# A minibinder against a MalT-like TPR domain

The target is a MalT-like TPR region domain-containing protein from Eubacteriales.

Target sequence: MIHGMEVDYYKKLFQTIGNIIELIEKDDIPKYLLFLENAFPYMDNYNYHKGMNGIIQELKCLLKTKSIGNDSDRALLLDFQATLETKPEKAIKLEKDALAQIETITVDNARLVSNLHANLGGLYRMNGHPDLAREHMEKSISLLDQFNLLHINDSIPQIANYAMFLTEQQKPERGISELQKLSGIIKEYHSDHCLDYAKVQETLGTIYLMTAKSSASQNTF

Starting binder: MRRRGLEDDFDDDDDDDEDEEALEMIKHIISFLREFFPDSPEIQELIDELIEIYDEIKELKRR

Predicted complex (target, then binder):
């Protein structure tokens, strides 16, 4: 009944997260948005999309009935909407609209702006726009570097996706270099036994396999 | 971070990895709640619930 026990504690976890969300909303809208910025990536990873849609509708109502929050609050709502959008062109527009909310990049919004660029880069990569994809993926990583944020968890998917993209473009060297740099940062802040370190090593291994296959194909015919 | 635009290049669907990600998420949320809501008894009760869930997951992994 290991699987039954696993399902049971995930259910408890999301019920508890739901209770936190409801409590924060009653007390303080800025703190609610700050919590969601930290929680949404994990909720998306676990396919808690019904709850996420409910949150988005509440946020729309709150922002409509109150004075508009700051530019980051409006951008964050648009990014949440883009995350759940199934039509690529609509998702791209939502992320572009989210970026358009931010007038000035600061230490307080650099993480958000980096994530907006990363998401847009991924959308362009998946939808046949490699030049735009590269532009935005590189911007996202540059912002993390500029603001001393490479150590945060957000950097792992951003750099991994960039490295995989560069490997698809048959230029893996920079992606490998960025992943090796990230490996060192993770070891310094965490350990080489953590899940994040393993994820980076798996991505490196995948790139090495892809590069070996490409070399073999060139050499055999 | 985003599933649509950022395909997960980590090829691991193992249940153990999902449990480790859950443990990391719980730690992250607890740390955030303690930093930004240090004086809320209601939030502290929810932190205690998260700690119980964390311990349950760790107990299951020990088996």
């Amino acid at each position: 009944m290991i699987h039954g026990m696993e399902v049971d504690y995930y259910k408890k976890l999301f019920q508890t997260i739901g209770n936190i969300i409801e409590l924060i909303e009653k007390d303080d809208i800025p703190k609610y948005l700050l919590f969601l910025e930290n929680a949404f990536p994990y909720m998306d990873n676990y396919n808690y999309h019904k709850g996420m849609n409910g949150i988005i509708q509440e946020l729309k109502c709150l922002l409509k009935t109150k004075s508009i929050g700051n530019d980051s609050d409006r951008a964050l709502l648009l990014d949440f909407q883009a995350t759940l959008e199934t039509k690529p062109e609509k998702a791209i527009k939502l992320e572009k609209d989210a970026l358009a909310q931010i007038e000035t990049i600061t230490v307080d919004n650099a993480r958000l702006v980096s994530n907006l660029h990363a998401n847009l880069g991924g959308l362009y990569r998946m939808n046949g726009h490699p030049d735009l994809a590269r532009e935005h993926m590189e911007k996202s990583i540059s912002l993390l570097d500029q603001f001393n944020l490479l150590h945060i968890n957000d950097s792992i998917p951003q750099i991994a996706n960039y490295a995989m993209f560069l490997t698809e473009q048959q230029k893996p060297e920079r992606g490998i270099s960025e992943l090796q740099k990230l490996s060192g940062i993770i070891k310094e802040y965490h350990s080489d036994h953590c899940l994040d370190y393993a994820k980076v090593q798996e991505t490196l291994g995948t790139i090495y396999l892809m590069t070996a296959k490409s070399s073999a194909s060139q050499n055999t015919f | 971070m985003r599933r649509r635009g950022l395909e997960d290049d980590f090829d691991d669907d193992d249940d153990d990895d999902e449990d480790e990600e859950a443990l990391e998420m719980i730690k992250h949320i607890i740390s955030f709640l303690r930093e930004f809501f240090p004086d809320s008894p209601e939030i502290q009760e929810l932190i205690d619930e998260l700690i119980e869930i964390y311990d349950e997951i760790k107990e299951l992994k020990r088996r």

Every structure and outcome here is a computed prediction, with nothing measured in the lab.

## The N-terminal loop and the helix faces

The first candidate, Arg2→Pro/Glu49→Ile/Ile57→Asn in the binder, is strongly disfavored by the calculation against the starting design. Arg2, in the N-terminal loop, forms a salt bridge with target Asp79 and a hydrogen bond to target Thr83. On helix 2, Glu49 hydrogen-bonds to target Thr16 and Ile57 rests against target Tyr9. Each replacement removes the chemistry behind those contacts, but the candidate cannot be placed reliably, and no single change can take the blame.

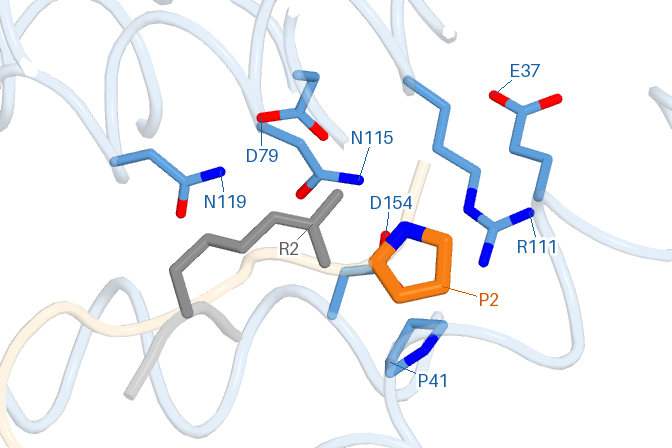
Arg2→Pro is overlaid on the earlier pose, with the old side chain gray, the new one orange and target residues, including Pro41, Asp79 and Asn119, blue. These views use one predicted model apiece and draw its polar contacts as dashes; a bond that most other predictions lack is treated as absent in the text.

Met25→Lys, on binder helix 1, is also strongly disfavored. The methionine lies among target Leu13, Ile17, Tyr42 and Tyr46, and with lysine the calculation finds no convincing arrangement. The two side chains are similarly long and flexible, so the likely cost is putting a charge into a hydrophobic pocket.

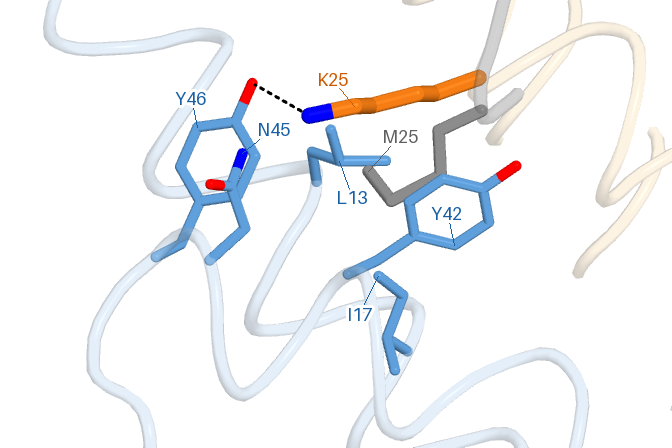
Met25→Lys is shown with target Leu13, Ile17, Tyr42 and Tyr46.

At the same position, the calculation disfavors Met25→Tyr. Of the methionine's four partners, the ring keeps only target Tyr42. Binder His28 gains contact with target Asn38, but the backbone hydrogen bond between binder Ala22 and target Tyr46 goes. Taken with the lysine result, this suggests a pocket that needs a side chain both nonpolar and pliable.

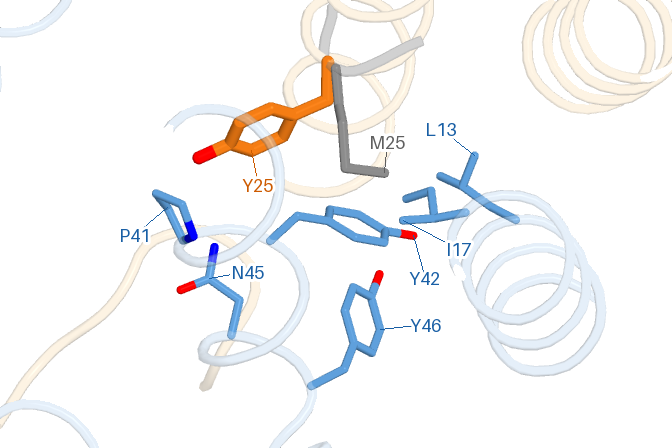
Met25→Tyr appears among target Leu13, Ile17, Tyr42 and Tyr46.

Glu49→Asn, on binder helix 2, is disfavored. Glutamate reaches target Thr16 for a hydrogen bond, whereas asparagine, one carbon shorter, only grazes it. Binder Met25 also loses its contact with target Ile17. Polarity alone seems insufficient here without the reach.

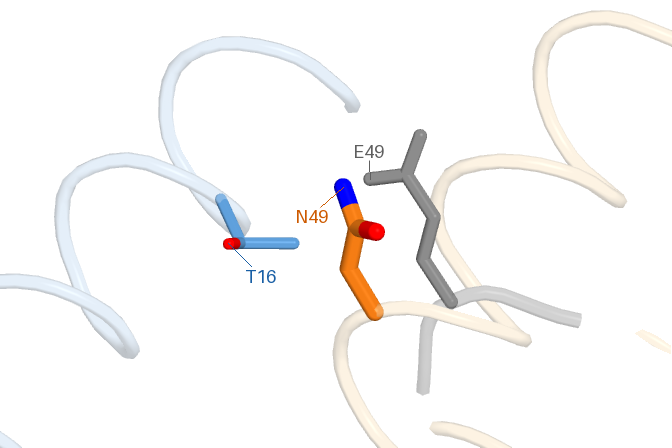
Glu49→Asn is shown beside target Thr16.

Asp19→Tyr, early in binder helix 1, is disfavored against the starting design. The aspartate sits near the like charge of target Glu6 but hydrogen-bonds to target Tyr9. Tyrosine removes both interactions and merely brushes Glu6, so in this pose it seems to offer little in exchange. Binder Met25 also loses target Ile17, and binder Glu49 its bond to target Thr16.

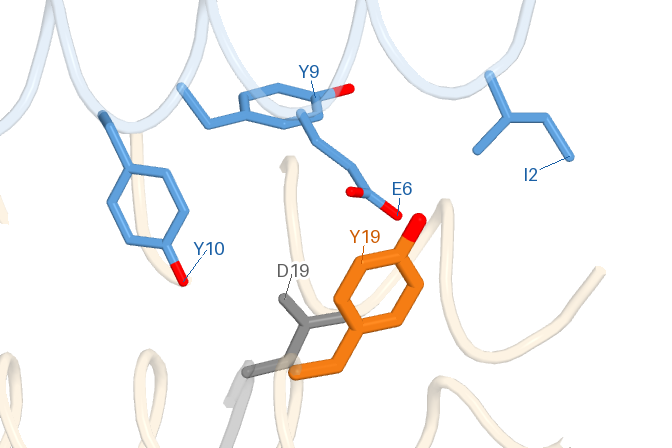
Asp19→Tyr is drawn with target Glu6, Tyr9 and Tyr10.

The calculation disfavors Leu50→Phe on binder helix 2. Leucine fits against target Thr16 and Ile20, while the phenylalanine candidate has no dependable pose. Both residues are hydrophobic, so the ring's bulk or shape is the plausible difficulty.

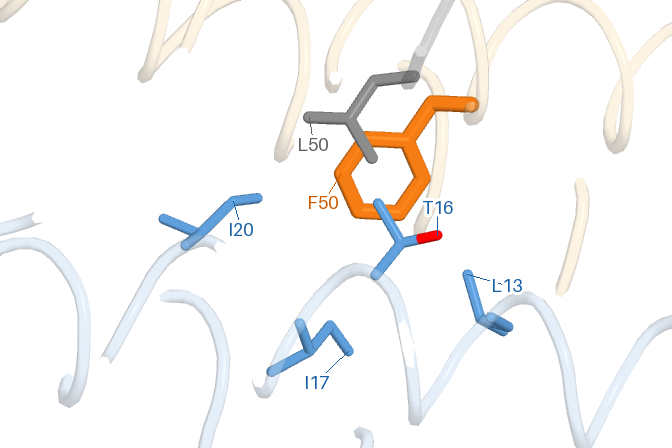
Leu50→Phe is shown with target Leu13, Thr16, Ile17 and Ile20.

Ala22→Phe, on binder helix 1, is disfavored as well. Alanine touches target Tyr10 and makes a backbone hydrogen bond to target Tyr46. The ring spreads across target Tyr9, Tyr10, Leu13 and Tyr46, while binder Arg2 loses its bond to target Thr83. The richer local packing does not explain the result, though crowding is possible. The starting sequence remains the best design so far.

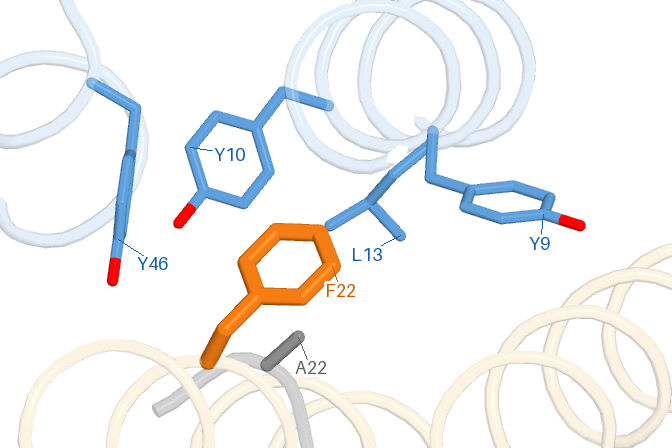
Ala22→Phe appears among target Tyr9, Tyr10, Leu13 and Tyr46.

## The margins of the interface

Lys27→Glu, on binder helix 1, is favored by the calculation and is carried forward. Neither side chain has a steady contact with the target. The pose shifts, however: binder Glu56 gains a hydrogen bond to target Tyr9, and binder Asp12 and Asp15 no longer lie close to target Glu202 and Glu6, respectively. Relief of that repulsion may contribute, but any such effect is indirect.

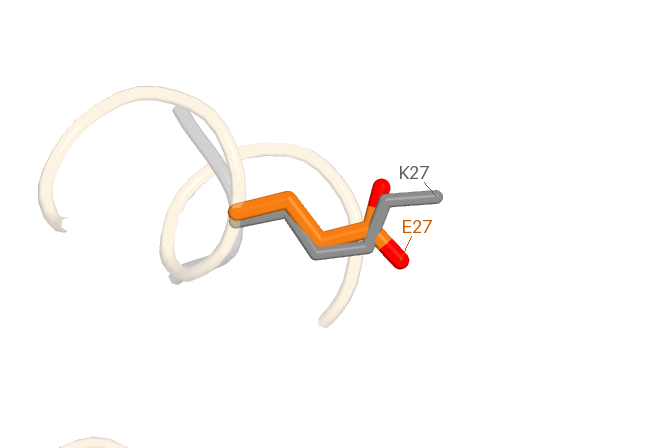
Lys27→Glu is shown with the old binder laid onto the new pose and no target residue near enough to draw.

Leu6→Val, in the binder's N-terminal loop, is neutral against the new best design so far and is not kept. Leucine has no consistent partner, and valine meets target Asn161, a contact that apparently adds little.

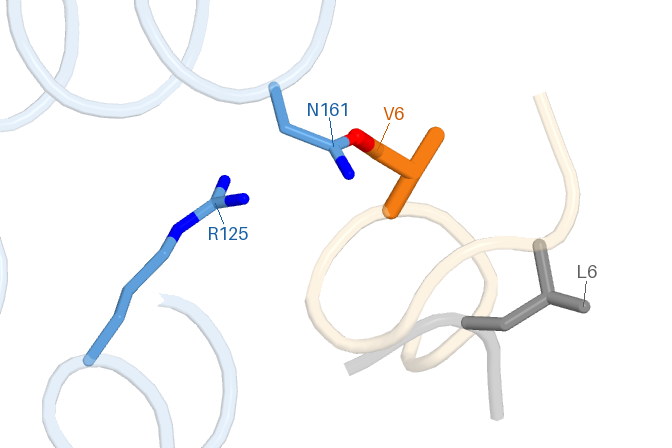
Leu6→Val is shown near target Arg125 and Asn161, with the old binder laid onto the new pose.

Ile43→Tyr, near the start of binder helix 2, is disfavored. Isoleucine leans on target Leu23, while tyrosine contacts target Leu23 and Ile24 and hydrogen-bonds to their backbone. The pose moves, binder Phe36 loses its backbone hydrogen bond to target Lys31, and binder Asp15 again approaches target Glu6. Accommodating the ring may cost more elsewhere than it earns locally.

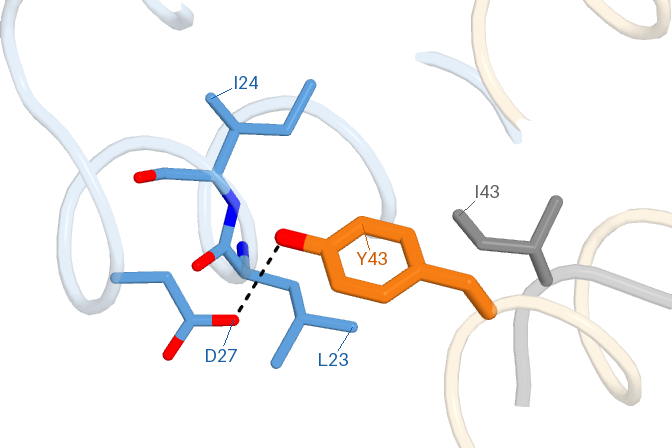
Ile43→Tyr is drawn with target Leu23, Ile24 and Asp27.

## Helix 1 and the far end of helix 2

The calculation strongly disfavors Glu21→Arg/Leu33→Met/Leu60→Ile. In the best design so far, binder Glu21 has no steady partner, Leu33 further along helix 1 meets target Ile20, and Leu60 on helix 2 meets target Tyr9. The candidate yields no trustworthy pose, so the charge reversal cannot be separated from the two changes in hydrophobic shape.

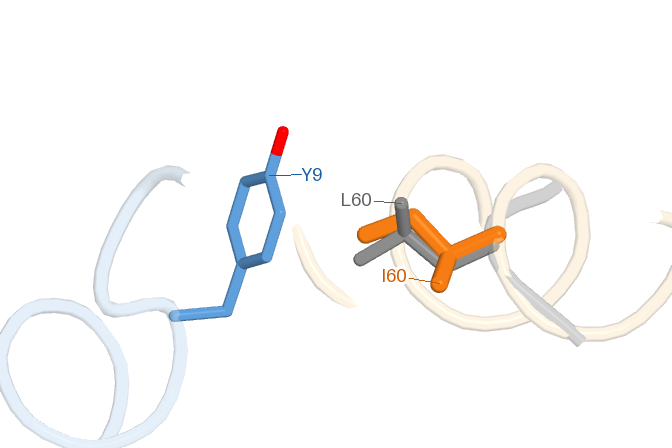
Leu60→Ile is shown beside target Tyr9, with the candidate laid onto the earlier pose.

Glu21→Leu/His28→Arg/Phe36→Tyr, all on binder helix 1, is favored, and the three changes are carried forward. Where His28 simply rests on target Tyr42, arginine contacts and hydrogen-bonds to target Tyr42 and Asn153 and forms a salt bridge with target Asp196. Binder Glu24 also gains a hydrogen bond to target Tyr42.

Binder Leu21 only skims target Asn45, and binder Tyr36 retains the phenylalanine's contacts with target Lys31 and Leu34. Arginine's long, positive side chain suits a polar patch with an acid in it, making it the most appealing explanation, but no candidate isolates its contribution.

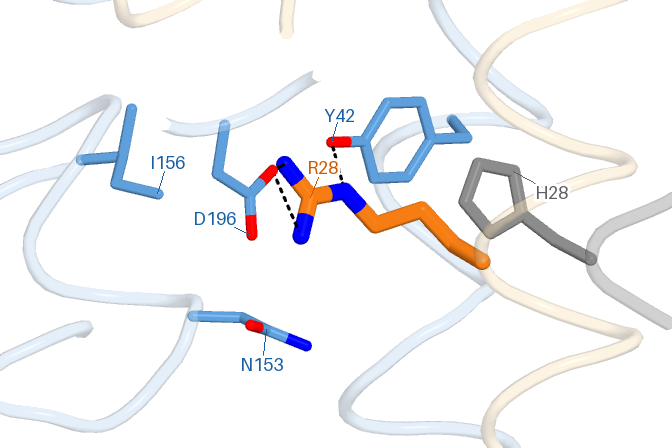
His28→Arg appears with target Tyr42, Asn153, Ile156 and Asp196.

Ile53→Val, on binder helix 2, makes no appreciable difference, and isoleucine stays. The shorter valine keeps only a light touch on target Lys12 and Leu13, where isoleucine packs. Contacts gained elsewhere, such as binder Leu46 against target Thr16, may offset the loss.

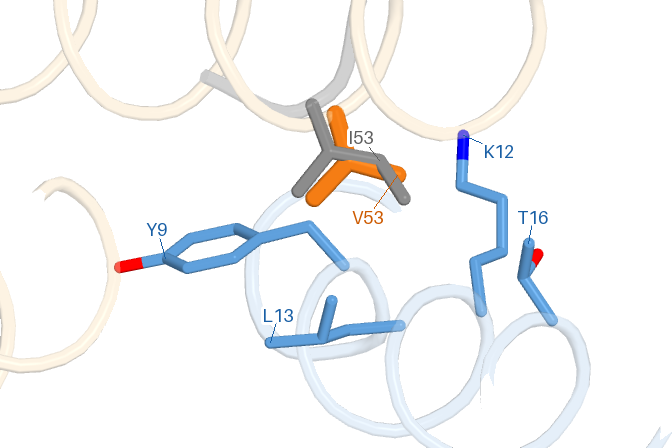
Ile53→Val is shown with target Tyr9, Lys12, Leu13 and Thr16.

Asp19→Tyr, now made on the best design so far, is favored by the calculation and is kept. Here the binder's aspartate hydrogen-bonds to target Tyr10 and still lies near target Glu6. Tyrosine removes that like-charge pairing and this time settles against target Tyr9. Binder Met1, Leu21 and Met25 gain packing with target Met126, Asn45 and Met43, respectively, although binder Arg28 loses its hydrogen bond to target Asn153.

The same change is disfavored in the starting design. The intervening changes probably position the helix so that the ring has an aromatic partner.

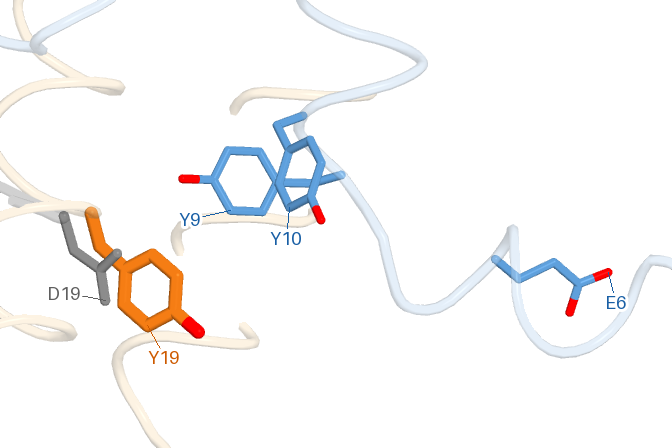
Asp19→Tyr is shown beside target Glu6, Tyr9 and Tyr10.

## The connecting loop and its flanking helices

Phe37→His, in the loop between the binder's helices, is strongly disfavored. Phenylalanine lies against target Ile24 and Lys31, whereas histidine makes only a glancing contact with target Glu25. The pose shifts, and binder Leu21 and Ala22 lose their packing against target Tyr46. A fully nonpolar ring here may help hold the whole helix in register.

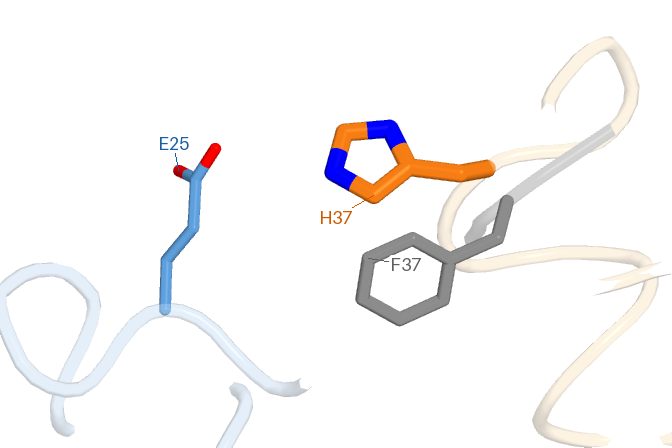
Phe37→His is shown near target Glu25, with the old binder laid onto the new pose.

The calculation is indifferent to Glu56→Val on binder helix 2, and the change is not kept. A salt bridge with target Lys12 gives way to faint contacts with target Met5 and Tyr9, while binder Phe10 picks up target Met210. The bridge appears dispensable, or at least easily compensated.

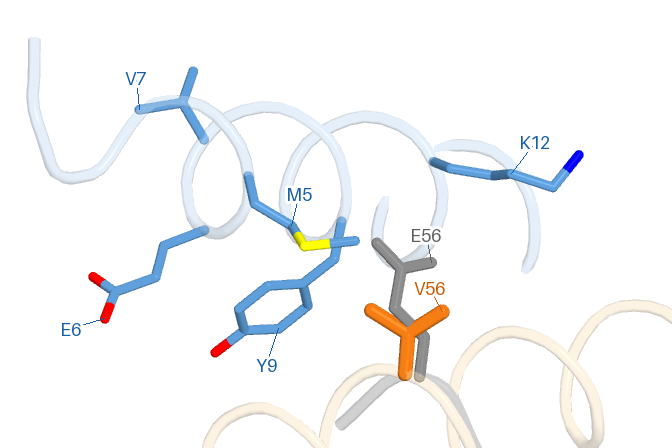
Glu56→Val is drawn with target Met5, Tyr9 and Lys12.

Glu42→Tyr, at the start of binder helix 2, comes out level too, so glutamate remains. It lies against target Leu23, which the ring scarcely reaches, and binder Met1 loses target Met126 in this candidate. Neither contact seems decisive.

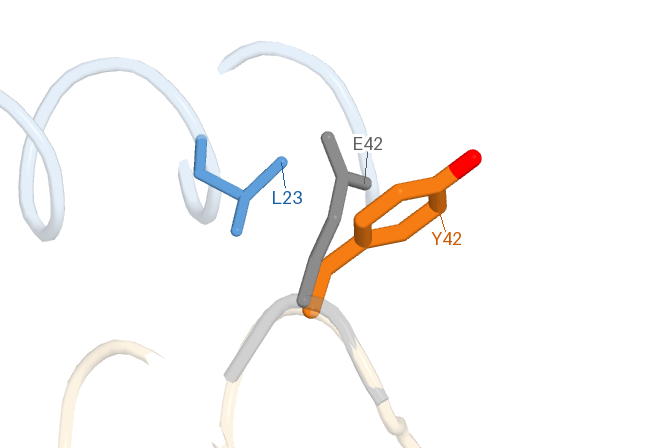
Glu42→Tyr appears beside target Leu23.

Ile29→Ser, on binder helix 1, is strongly disfavored by the calculation. Isoleucine spans target Ile17 and Phe35, and serine keeps only Phe35. The pose shifts, and binder Phe32 loses target Asn38. A small polar side chain probably leaves this hydrophobic site underfilled.

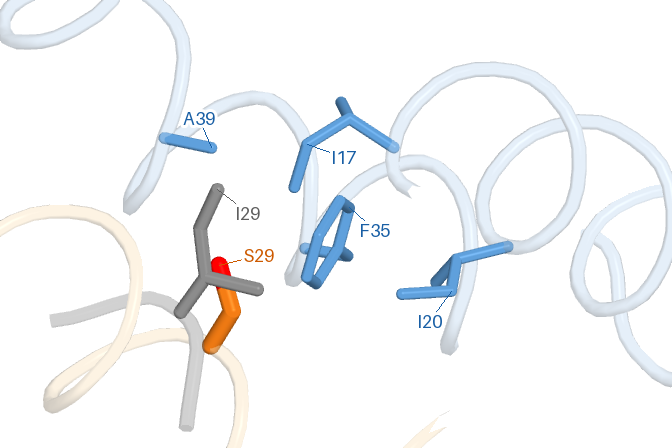
Ile29→Ser is shown among target Ile17, Ile20, Phe35 and Ala39.

## The whole interface

The best design overall carries Asp19→Tyr/Glu21→Leu/Lys27→Glu/His28→Arg/Phe36→Tyr. It is strongly favored over the start, and its interface is predicted with confidence.

Final binder: MRRRGLEDDFDDDDDDDEYELALEMIERIISFLREYFPDSPEIQELIDELIEIYDEIKELKRR

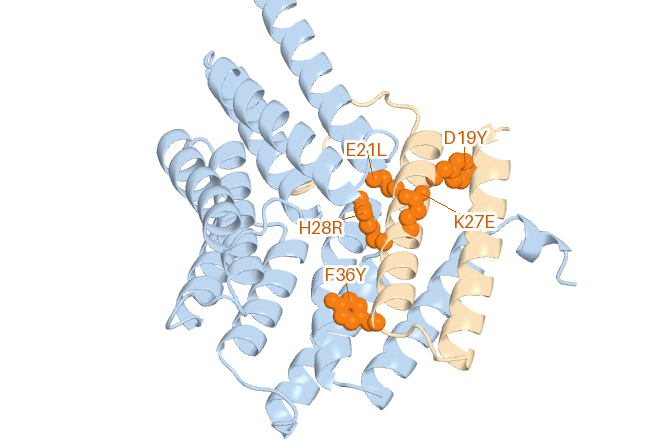
The final complex has the target in pale blue and the binder in pale orange, with side chains that differ from the start as orange spheres.

The predictions favor a closely fitted hydrophobic stripe on the binder. Its best-supported positions are a flexible, nonpolar Met25 among target Leu13, Ile17, Tyr42 and Tyr46, a branched Ile29 between target Ile17 and Phe35, and a nonpolar ring at position 37 against target Ile24 and Lys31. On helix 2, they prefer aliphatic Ile43 and Leu50 to the aromatics tried, and Glu49 with its reach to target Thr16.

Around that stripe, they favor binder Glu27, which has no steady target contact, and Arg28 facing target Asp196, tested only together with Leu21 and Tyr36. Binder Tyr19 is favored in the setting where it can lie against target Tyr9. Binder positions 6, 42, 53 and 56 each tolerate the one substitution tried.

The predictions argue against charged or polar side chains in the hydrophobic stripe, and against large rings at binder positions 22, 43 and 50, even where a ring adds contacts.